# Fitting an antibody to a fern cyanovirin-N domain

How do you grip a surface where greasy side chains sit among charges and exposed backbone? This loop-rich site on a cyanovirin-N domain-containing protein from the fern Ceratopteris richardii presents all three. A binder has to cover the hydrophobic groups while offering polar ones a substitute for the water they lose.

The target: MTQVTTRNVIAAAAFLFLMAVSNADADCNFAETCKDIQLEGPGLVAVCKTKDGYDALAFIDLDLEIGNKDGQLVYPGTGFSLSCSRIELIDGHVLSAYCTKNFRFESSTSTIDLNNCFQNYNGKLLPCSGSVENAAE

The starting antibody Fv: VH: EVQLVQSGGGLVQPGRSLRLSCTASGFTFSDSVMSWVRQAPGKGLEWVGFIASKDYDYTTEYAASVKGRFTISRDDSKSIAYLQMNSLKTEDTAVYYCTRDDIGDGYWGQGTLVTVSS VL: DVVMTQSPLSLPVTPGEPASISCRSSQSLEDEYGMTFLDWYLQKPGQSPQLLIYLDSKRYSGVPDRFSGSGSGTDFTLKISRVEAEDVGVYYCMQSNHDYTYTFGPGTKVDIK

The two are predicted to dock like this:
Amino acid sequence: MTQVTTRNVIAAAAFLFLMAVSNADADCNFAETCKDIQLEGPGLVAVCKTKDGYDALAFIDLDLEIGNKDGQLVYPGTGFSLSCSRIELIDGHVLSAYCTKNFRFESSTSTIDLNNCFQNYNGKLLPCSGSVENAAE
Amino acid sequence: EVQLVQSGGGLVQPGRSLRLSCTASGFTFSDSVMSWVRQAPGKGLEWVGFIASKDYDYTTEYAASVKGRFTISRDDSKSIAYLQMNSLKTEDTAVYYCTRDDIGDGYWGQGTLVTVSS
Amino acid sequence: DVVMTQSPLSLPVTPGEPASISCRSSQSLEDEYGMTFLDWYLQKPGQSPQLLIYLDSKRYSGVPDRFSGSGSGTDFTLKISRVEAEDVGVYYCMQSNHDYTYTFGPGTKVDIK
Repeated sequence: MTQVTTRNVIAAAAFLFLMAVSNADADCNFAETCKDIQLEGPGLVAVCKTKDGYDALAFIDLDLEIGNKDGQLVYPGTGFSLSCSRIELIDGHVLSAYCTKNFRFESSTSTIDLNNCFQNYNGKLLPCSGSVENAAE
Repeated sequence: EVQLVQSGGGLVQPGRSLRLSCTASGFTFSDSVMSWVRQAPGKGLEWVGFIASKDYDYTTEYAASVKGRFTISRDDSKSIAYLQMNSLKTEDTAVYYCTRDDIGDGYWGQGTLVTVSS
Repeated sequence: DVVMTQSPLSLPVTPGEPASISCRSSQSLEDEYGMTFLDWYLQKPGQSPQLLIYLDSKRYSGVPDRFSGSGSGTDFTLKISRVEAEDVGVYYCMQSNHDYTYTFGPGTKVDIK
């Protein structure tokens, strides 16, 4: 009876450790802890919570992170605003734009969910580095 | 380094044919639209035509002045664009440029002189 | 058919001073979503043309910031805030919005006085 109990305790501890590692990669979804999210040109501006619970003004230049590949908004990428127009932010986290394709006579509307691209790290907007998951390995 | 190196050209008599080549390197040629632009001596630039990439079914279009006489083609395996010029006229005398014609793109060949004269 | 015009056709300049070139299209170059298909090229003496501005106002990579494009609909302007000797050559606008064809303007020759 004690031997089975001891093994169950060790298995539970190992299970909790694995869950803690998995939770480290939920850092995306910046919009969950930011408000007043808006575009300023190609920049994303928001008021984001610090880890201490205060509000901080945050900014990230989307032209350093988002590109246009043949009419589609892509992450990672660069320079999307150089070839896209009607740039909008939907529901505070979906970037929408009308983007040119390589062929001059065709274009497309494209969207990208910035919650999959950025995190709020202590009141700062940073790339969501899914690499946090990869680095924890 | 993106490069467009042109070949062909020369002196031909009216009514004859000539094929120009534009050999591309330093980029994925099959993804790009290719254009031809000409410039008669002492004159401005005149667009001749384009050939789109495979993704756009190799669509071609031509300026009215050459439509029916000139044909643009490409060989993506060799990274070469061609301008076939048939039924040449003296008014076709020009320097011919090939260009990578994607939006925001600025790569031009060195130009090839075609002289159509009796 | 789209007709492109430029003004002036010849522009003598003094280094260090601003310059401005006008381009007009017989049809609007703006699509229904606000993209404007107007490019500017410079051909320096003895050289192939080079792209300066695309989509009306976007500066091509490596082009100095003294060059700027602006305009709307049918009227477009290329400005050089401070002309340098290397800016001499012929400037062309080009439309790519209509009839699956491209049309160049007639060119503006910029020369030192």

All structures and binding effects here are computed, not measured. Numbering runs sequentially along each chain. Antibody residues carry a VH or VL label, and unlabelled residues belong to the target.

At the start, antibody aromatics surround F103 and F105, VH D101 and VL D39 form salt bridges with R104, and CDR-L1 lies against Y98. Each mutant is built on and compared with the working design, the best so far.

## 1. VL Y33→D + VL Y100→K

This mutant is predicted to bind more weakly and is dropped. In CDR-L1, aspartate keeps the backbone hydrogen bond to S85 and adds a bond to Y98, but loses tyrosine's packing against R86. The CDR-L3 lysine still touches F105. Losing either aromatic ring could be responsible.

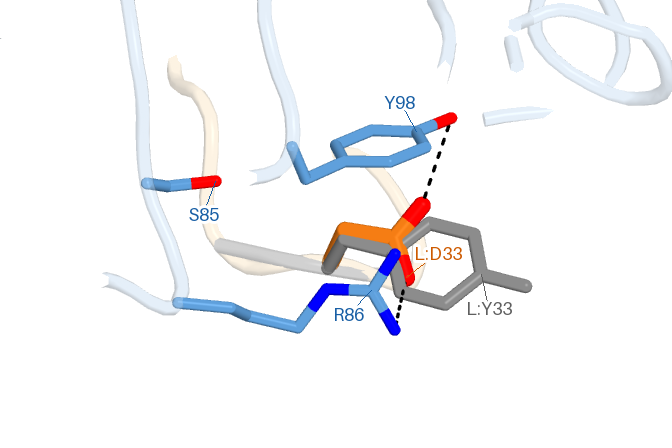
VL Y33→D near S85, R86 and Y98, with the old side chain in gray overlaid on the new pose, the new one orange and target residues blue. Each close-up shows one of several predicted models, with close polar atoms joined by dashes; only those that persist from model to model count as bonds in the text.

## 2. VL Y33→E

Predicted affinity is about unchanged, so tyrosine stays. Glutamate rests against R86 and Y98 and forms a salt bridge with R86, but the backbone bond to S85 disappears. The gain and loss may cancel.

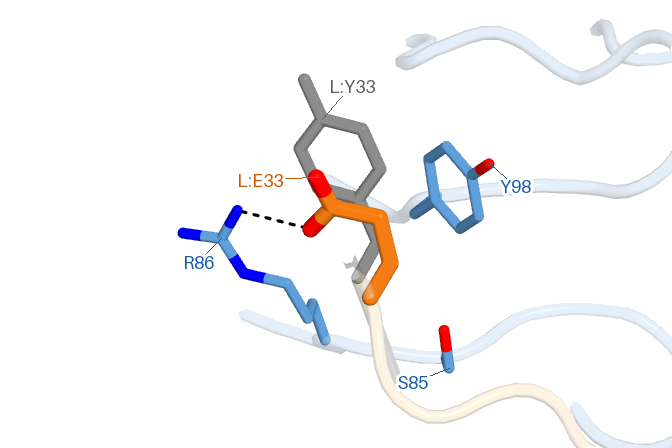
VL Y33→E with S85, R86 and Y98.

## 3. VL K58→E + VL T101→N

The pair is far less likely to bind, by the model, and is discarded. The CDR-L2 lysine normally leans on L82, while the CDR-L3 threonine only grazes F105. The mutant cannot be placed reliably on the target, so contacts offer no explanation, though the charge reversal is a plausible suspect.

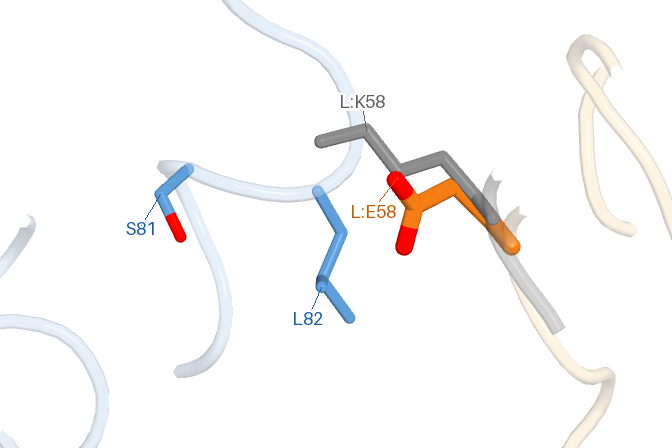
VL K58→E with S81 and L82.

## 4. VH I103→V + VL Y54→V

Predicted affinity rises, and both mutations enter the working design. The CDR-H3 valine retains isoleucine's contacts with T100 and R104. In the framework, VL V54 settles against L82, which tyrosine hardly touches.

Nearby, VL L55 now meets S83, VL Y60 meets L82, and VL K58 hydrogen-bonds to the C84 backbone, although VL Y33 loses its bond to S85. Less bulk may let CDR-L2 sit closer, but neither mutation can be credited alone.

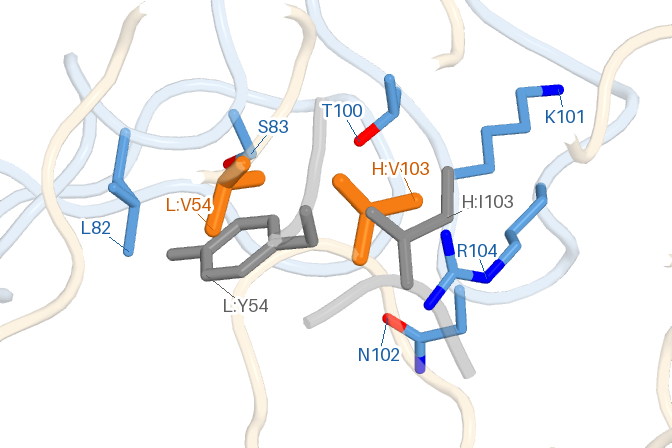
VH I103→V + VL Y54→V among L82, S83, T100 and R104.

## 5. VL K58→L

Predicted affinity falls sharply, so lysine stays. Leucine still contacts L82 but cannot replace lysine's hydrogen bonds to the backbone of S81 and C84. VL V54 and VL Y60 also lose L82, suggesting that the lysine's amino group anchors this edge.

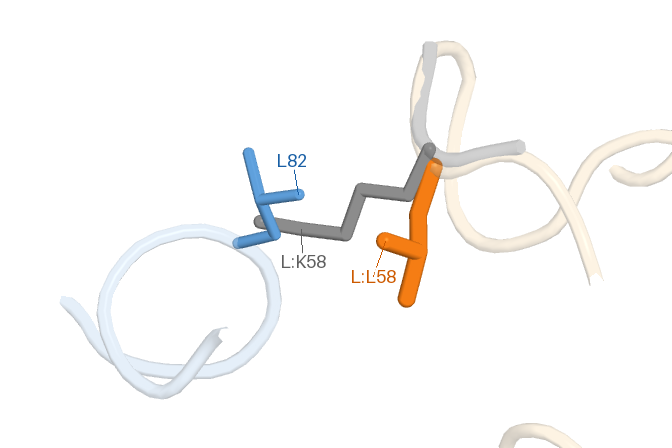
VL K58→L beside L82, with the old binder overlaid on the new pose.

## 6. VH V33→N

This CDR-H1 mutation is expected to reduce affinity greatly and is rejected. Asparagine keeps valine's contact with F103 and adds a hydrogen bond to the N102 backbone, while VH D101 loses its backbone bond to R104. Burying a polar amide beside a phenyl ring probably costs more than the new bond repays.

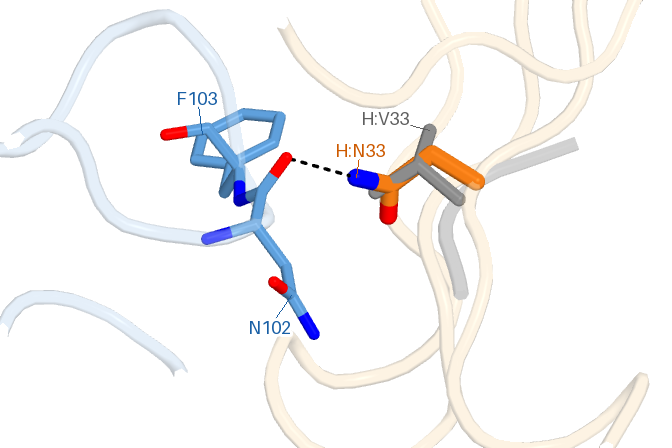
VH V33→N with N102 and F103.

## 7. VH D31→S + VL F37→N

The mutant is predicted to bind more weakly and is set aside. In CDR-H1, serine preserves the backbone bond to N102. In CDR-L1, asparagine gives up phenylalanine's packing against T100 and finds no lasting partner, and VL D31 loses its bond to Y98. The missing ring looks the likelier cause, though it is not isolated.

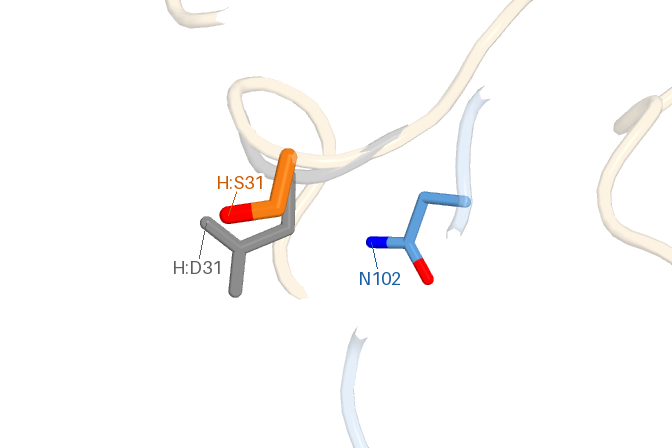
VH D31→S beside N102.

## 8. VL Y33→E

On the current working design, this mutation is expected to enhance affinity, and it is kept. Tyrosine touches R86 and Y98, whereas glutamate here touches only Y98, so the contacts do not explain the gain. The contrast with mutant 2 suggests that a mutation's value depends on its background.

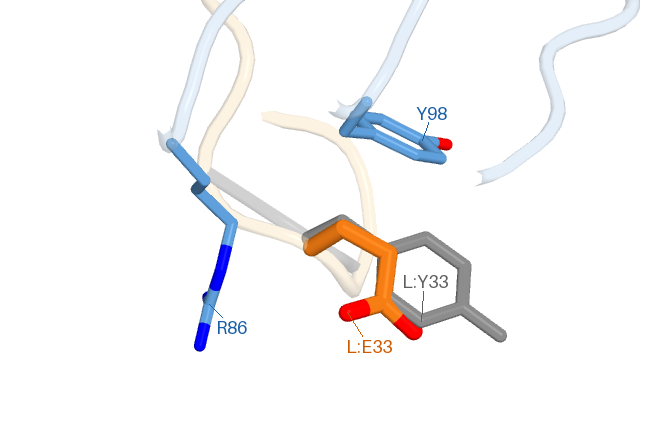
VL Y33→E with R86 and Y98.

## 9. VL L55→E + VL R59→K

Predicted affinity falls steeply, and neither CDR-L2 mutation survives. Leucine's packing against S83 gives way to glancing contacts, while VL position 59 only brushes L82 with either residue. VL D31 also loses hold of Y98. An unpaired carboxylate in place of leucine may be the problem.

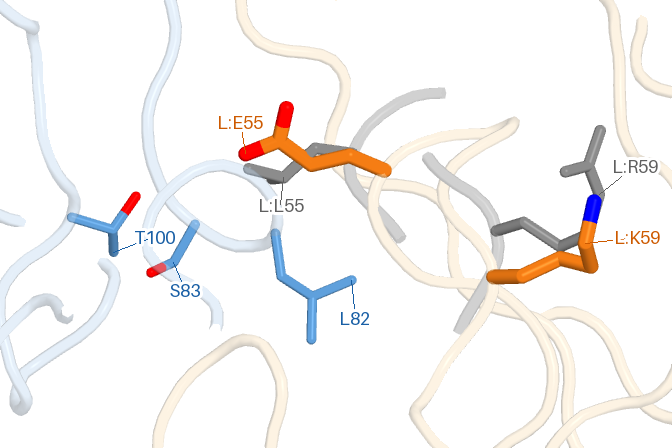
VL L55→E + VL R59→K near L82, S83 and T100.

## 10. VL V54→T + VL N97→W

Predicted affinity holds roughly steady, and the pair is not adopted. Threonine, shaped much like valine, maintains the L82 contact. In CDR-L3, tryptophan lies against F105, which asparagine scarcely reaches, yet the pair shows no net benefit.

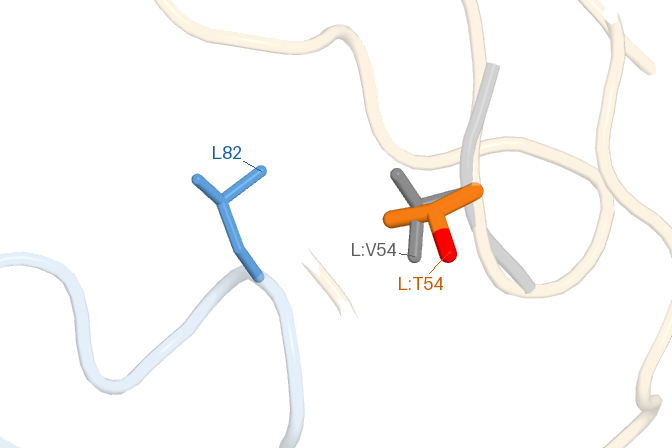
VL V54→T beside L82.

## 11. VL K58→Y

This mutant is predicted to bind far more weakly and is dropped. Like leucine, tyrosine touches L82 but loses the bonds to the S81 and C84 backbone. Its hydroxyl apparently cannot stand in for a flexible, charged amino group.

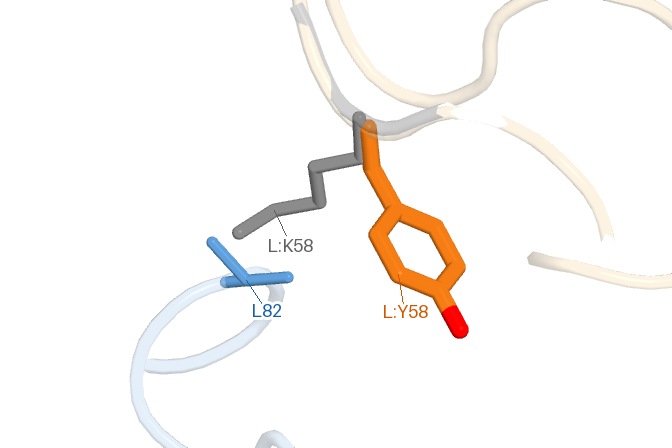
VL K58→Y beside L82, with the old binder overlaid on the new pose.

## 12. VH G106→P

Little changes in predicted affinity, so glycine remains. Neither residue makes lasting target contact from this CDR-H3 position. VL V54 and VL Y60 slip off L82 without evident cost, hinting that the lost hydrogen bonds matter more in mutant 5.

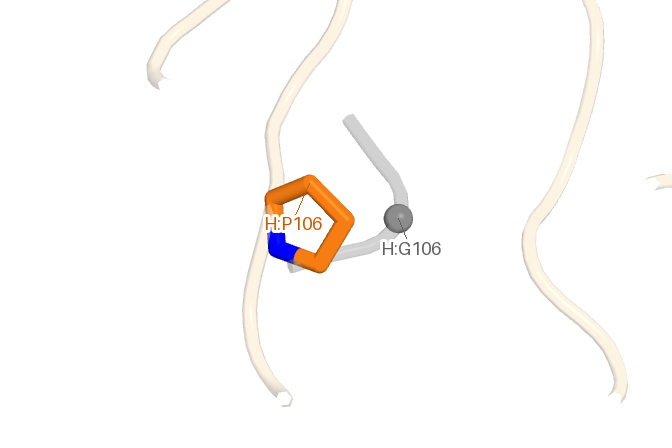
VH G106→P, with no target residue close enough to draw.

## 13. VH D101→Y + VL K58→F

By the model, this pair is much less likely to bind, and it is discarded. It removes both the CDR-H3 carboxylate that pairs with R104 and the amino group that bonds to S81 and C84. No dependable pose emerges, and the two effects cannot be separated.

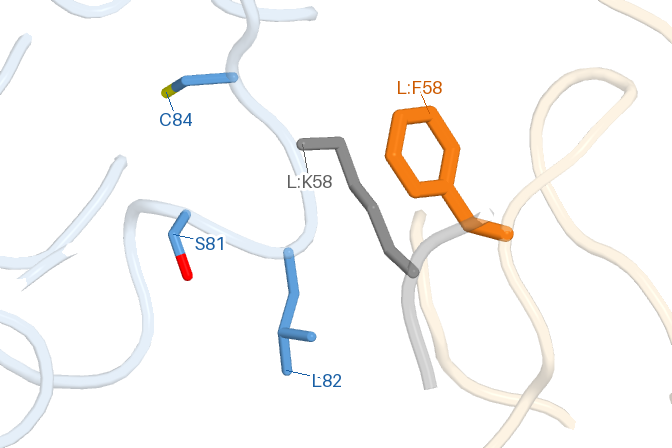
VL K58→F with S81, L82 and C84.

## 14. VL M35→S

The mutation is expected to reduce affinity, so methionine stays. From CDR-L1, its long side chain spreads across C84, S85, Y98 and T100. Serine hydrogen-bonds to S85 but packs only against Y98, suggesting that coverage is worth more here than the added bond.

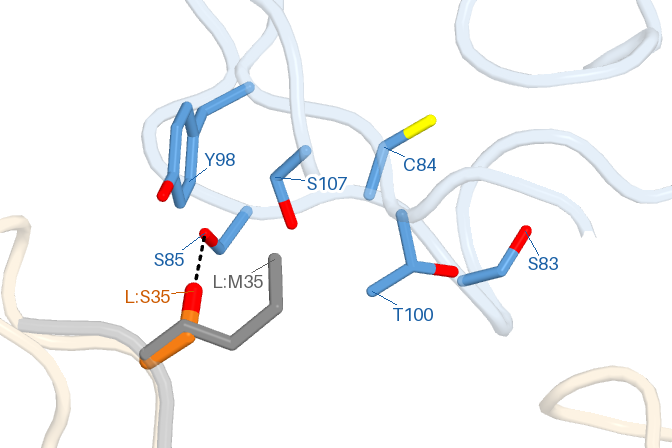
VL M35→S among C84, S85, Y98 and T100.

## 15. VH F50→L + VL F37→W

Predicted affinity falls, and the pair is left behind. In CDR-H2, leucine keeps phenylalanine's contact with F103 but loses F105. Tryptophan retains T100 and reaches R104 as well. Either the lost packing or the bulkier ring could be at fault.

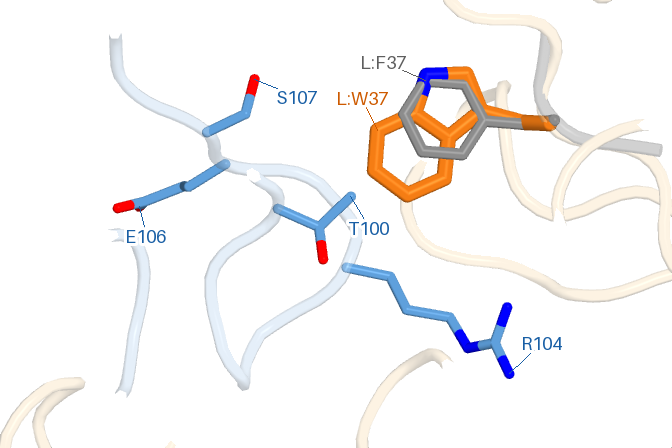
VL F37→W with T100, R104, E106 and S107.

## 16. VH G104→A + VL N97→R

This mutant is predicted to bind more tightly and becomes the working design. Alanine's methyl group meets L82, which glycine only skims, and may also stiffen CDR-H3. Arginine, like asparagine, stays at the fringe of F105. The contacts point toward alanine, but it is not tested alone.

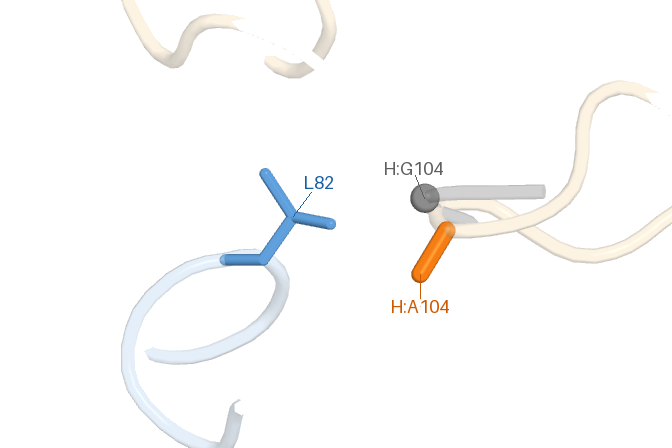
VH G104→A beside L82.

## 17. VH D102→A + VL R97→G

These mutations are expected to reduce affinity and are not kept. Both positions make only marginal contact before and after, the first near R104 and the second near F105. Elsewhere, VH Y56 loses K101 and VL F37 gains R104. The contacts explain little, so altered charge or loop flexibility may matter.

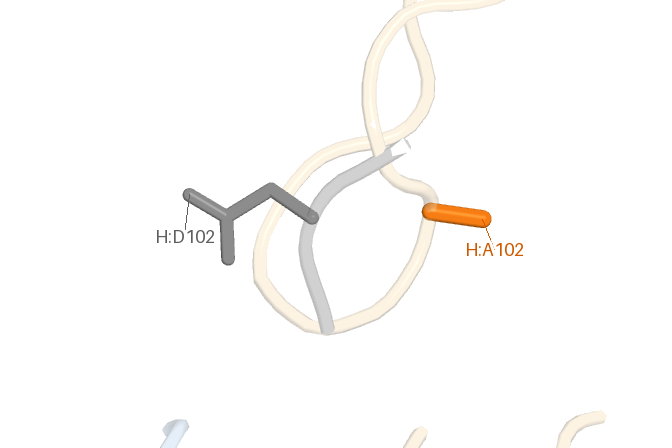
VH D102→A with the old binder overlaid on the new pose and no target residue close enough to draw.

## What this target wants

The best design is mutant 16, which carries VH I103→V + VH G104→A + VL Y33→E + VL Y54→V + VL N97→R. It is predicted to bind far more tightly than the starting Fv, with moderate confidence in the modelled interface.

Its sequence: VH: EVQLVQSGGGLVQPGRSLRLSCTASGFTFSDSVMSWVRQAPGKGLEWVGFIASKDYDYTTEYAASVKGRFTISRDDSKSIAYLQMNSLKTEDTAVYYCTRDDVADGYWGQGTLVTVSS VL: DVVMTQSPLSLPVTPGEPASISCRSSQSLEDEEGMTFLDWYLQKPGQSPQLLIVLDSKRYSGVPDRFSGSGSGTDFTLKISRVEAEDVGVYYCMQSRHDYTYTFGPGTKVDIK

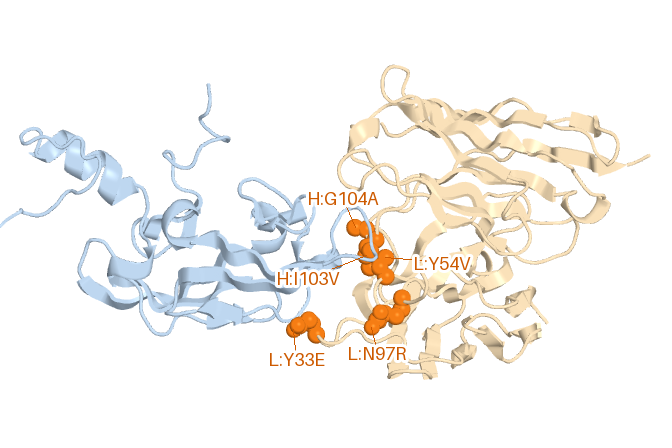
The final complex, with the target pale blue, the binder pale orange and side chains that differ from the start as orange spheres.

The predictions favor hydrophobic cover for F103 and F105, supplied by VH V33 and the aromatics VH F50, VH Y56, VL Y100 and VL Y102. The intervening R104 pairs with carboxylates at VH D101 and VL D39. Along CDR-L1, they favor a long nonpolar side chain at VL M35, probably a ring at VL F37, and glutamate at VL 33, which forms a salt bridge with R86 in the final model.

Around L82, the favored design combines small nonpolar residues, VL V54 and VH A104, with VL L55 against S83 and VL K58 bonding to the target backbone. Every mutant lacking that lysine is predicted to fare far worse. The predictions also argue against trading hydrophobic side chains for small polar ones at VH 33 or VL 35, even when the trade buys a hydrogen bond.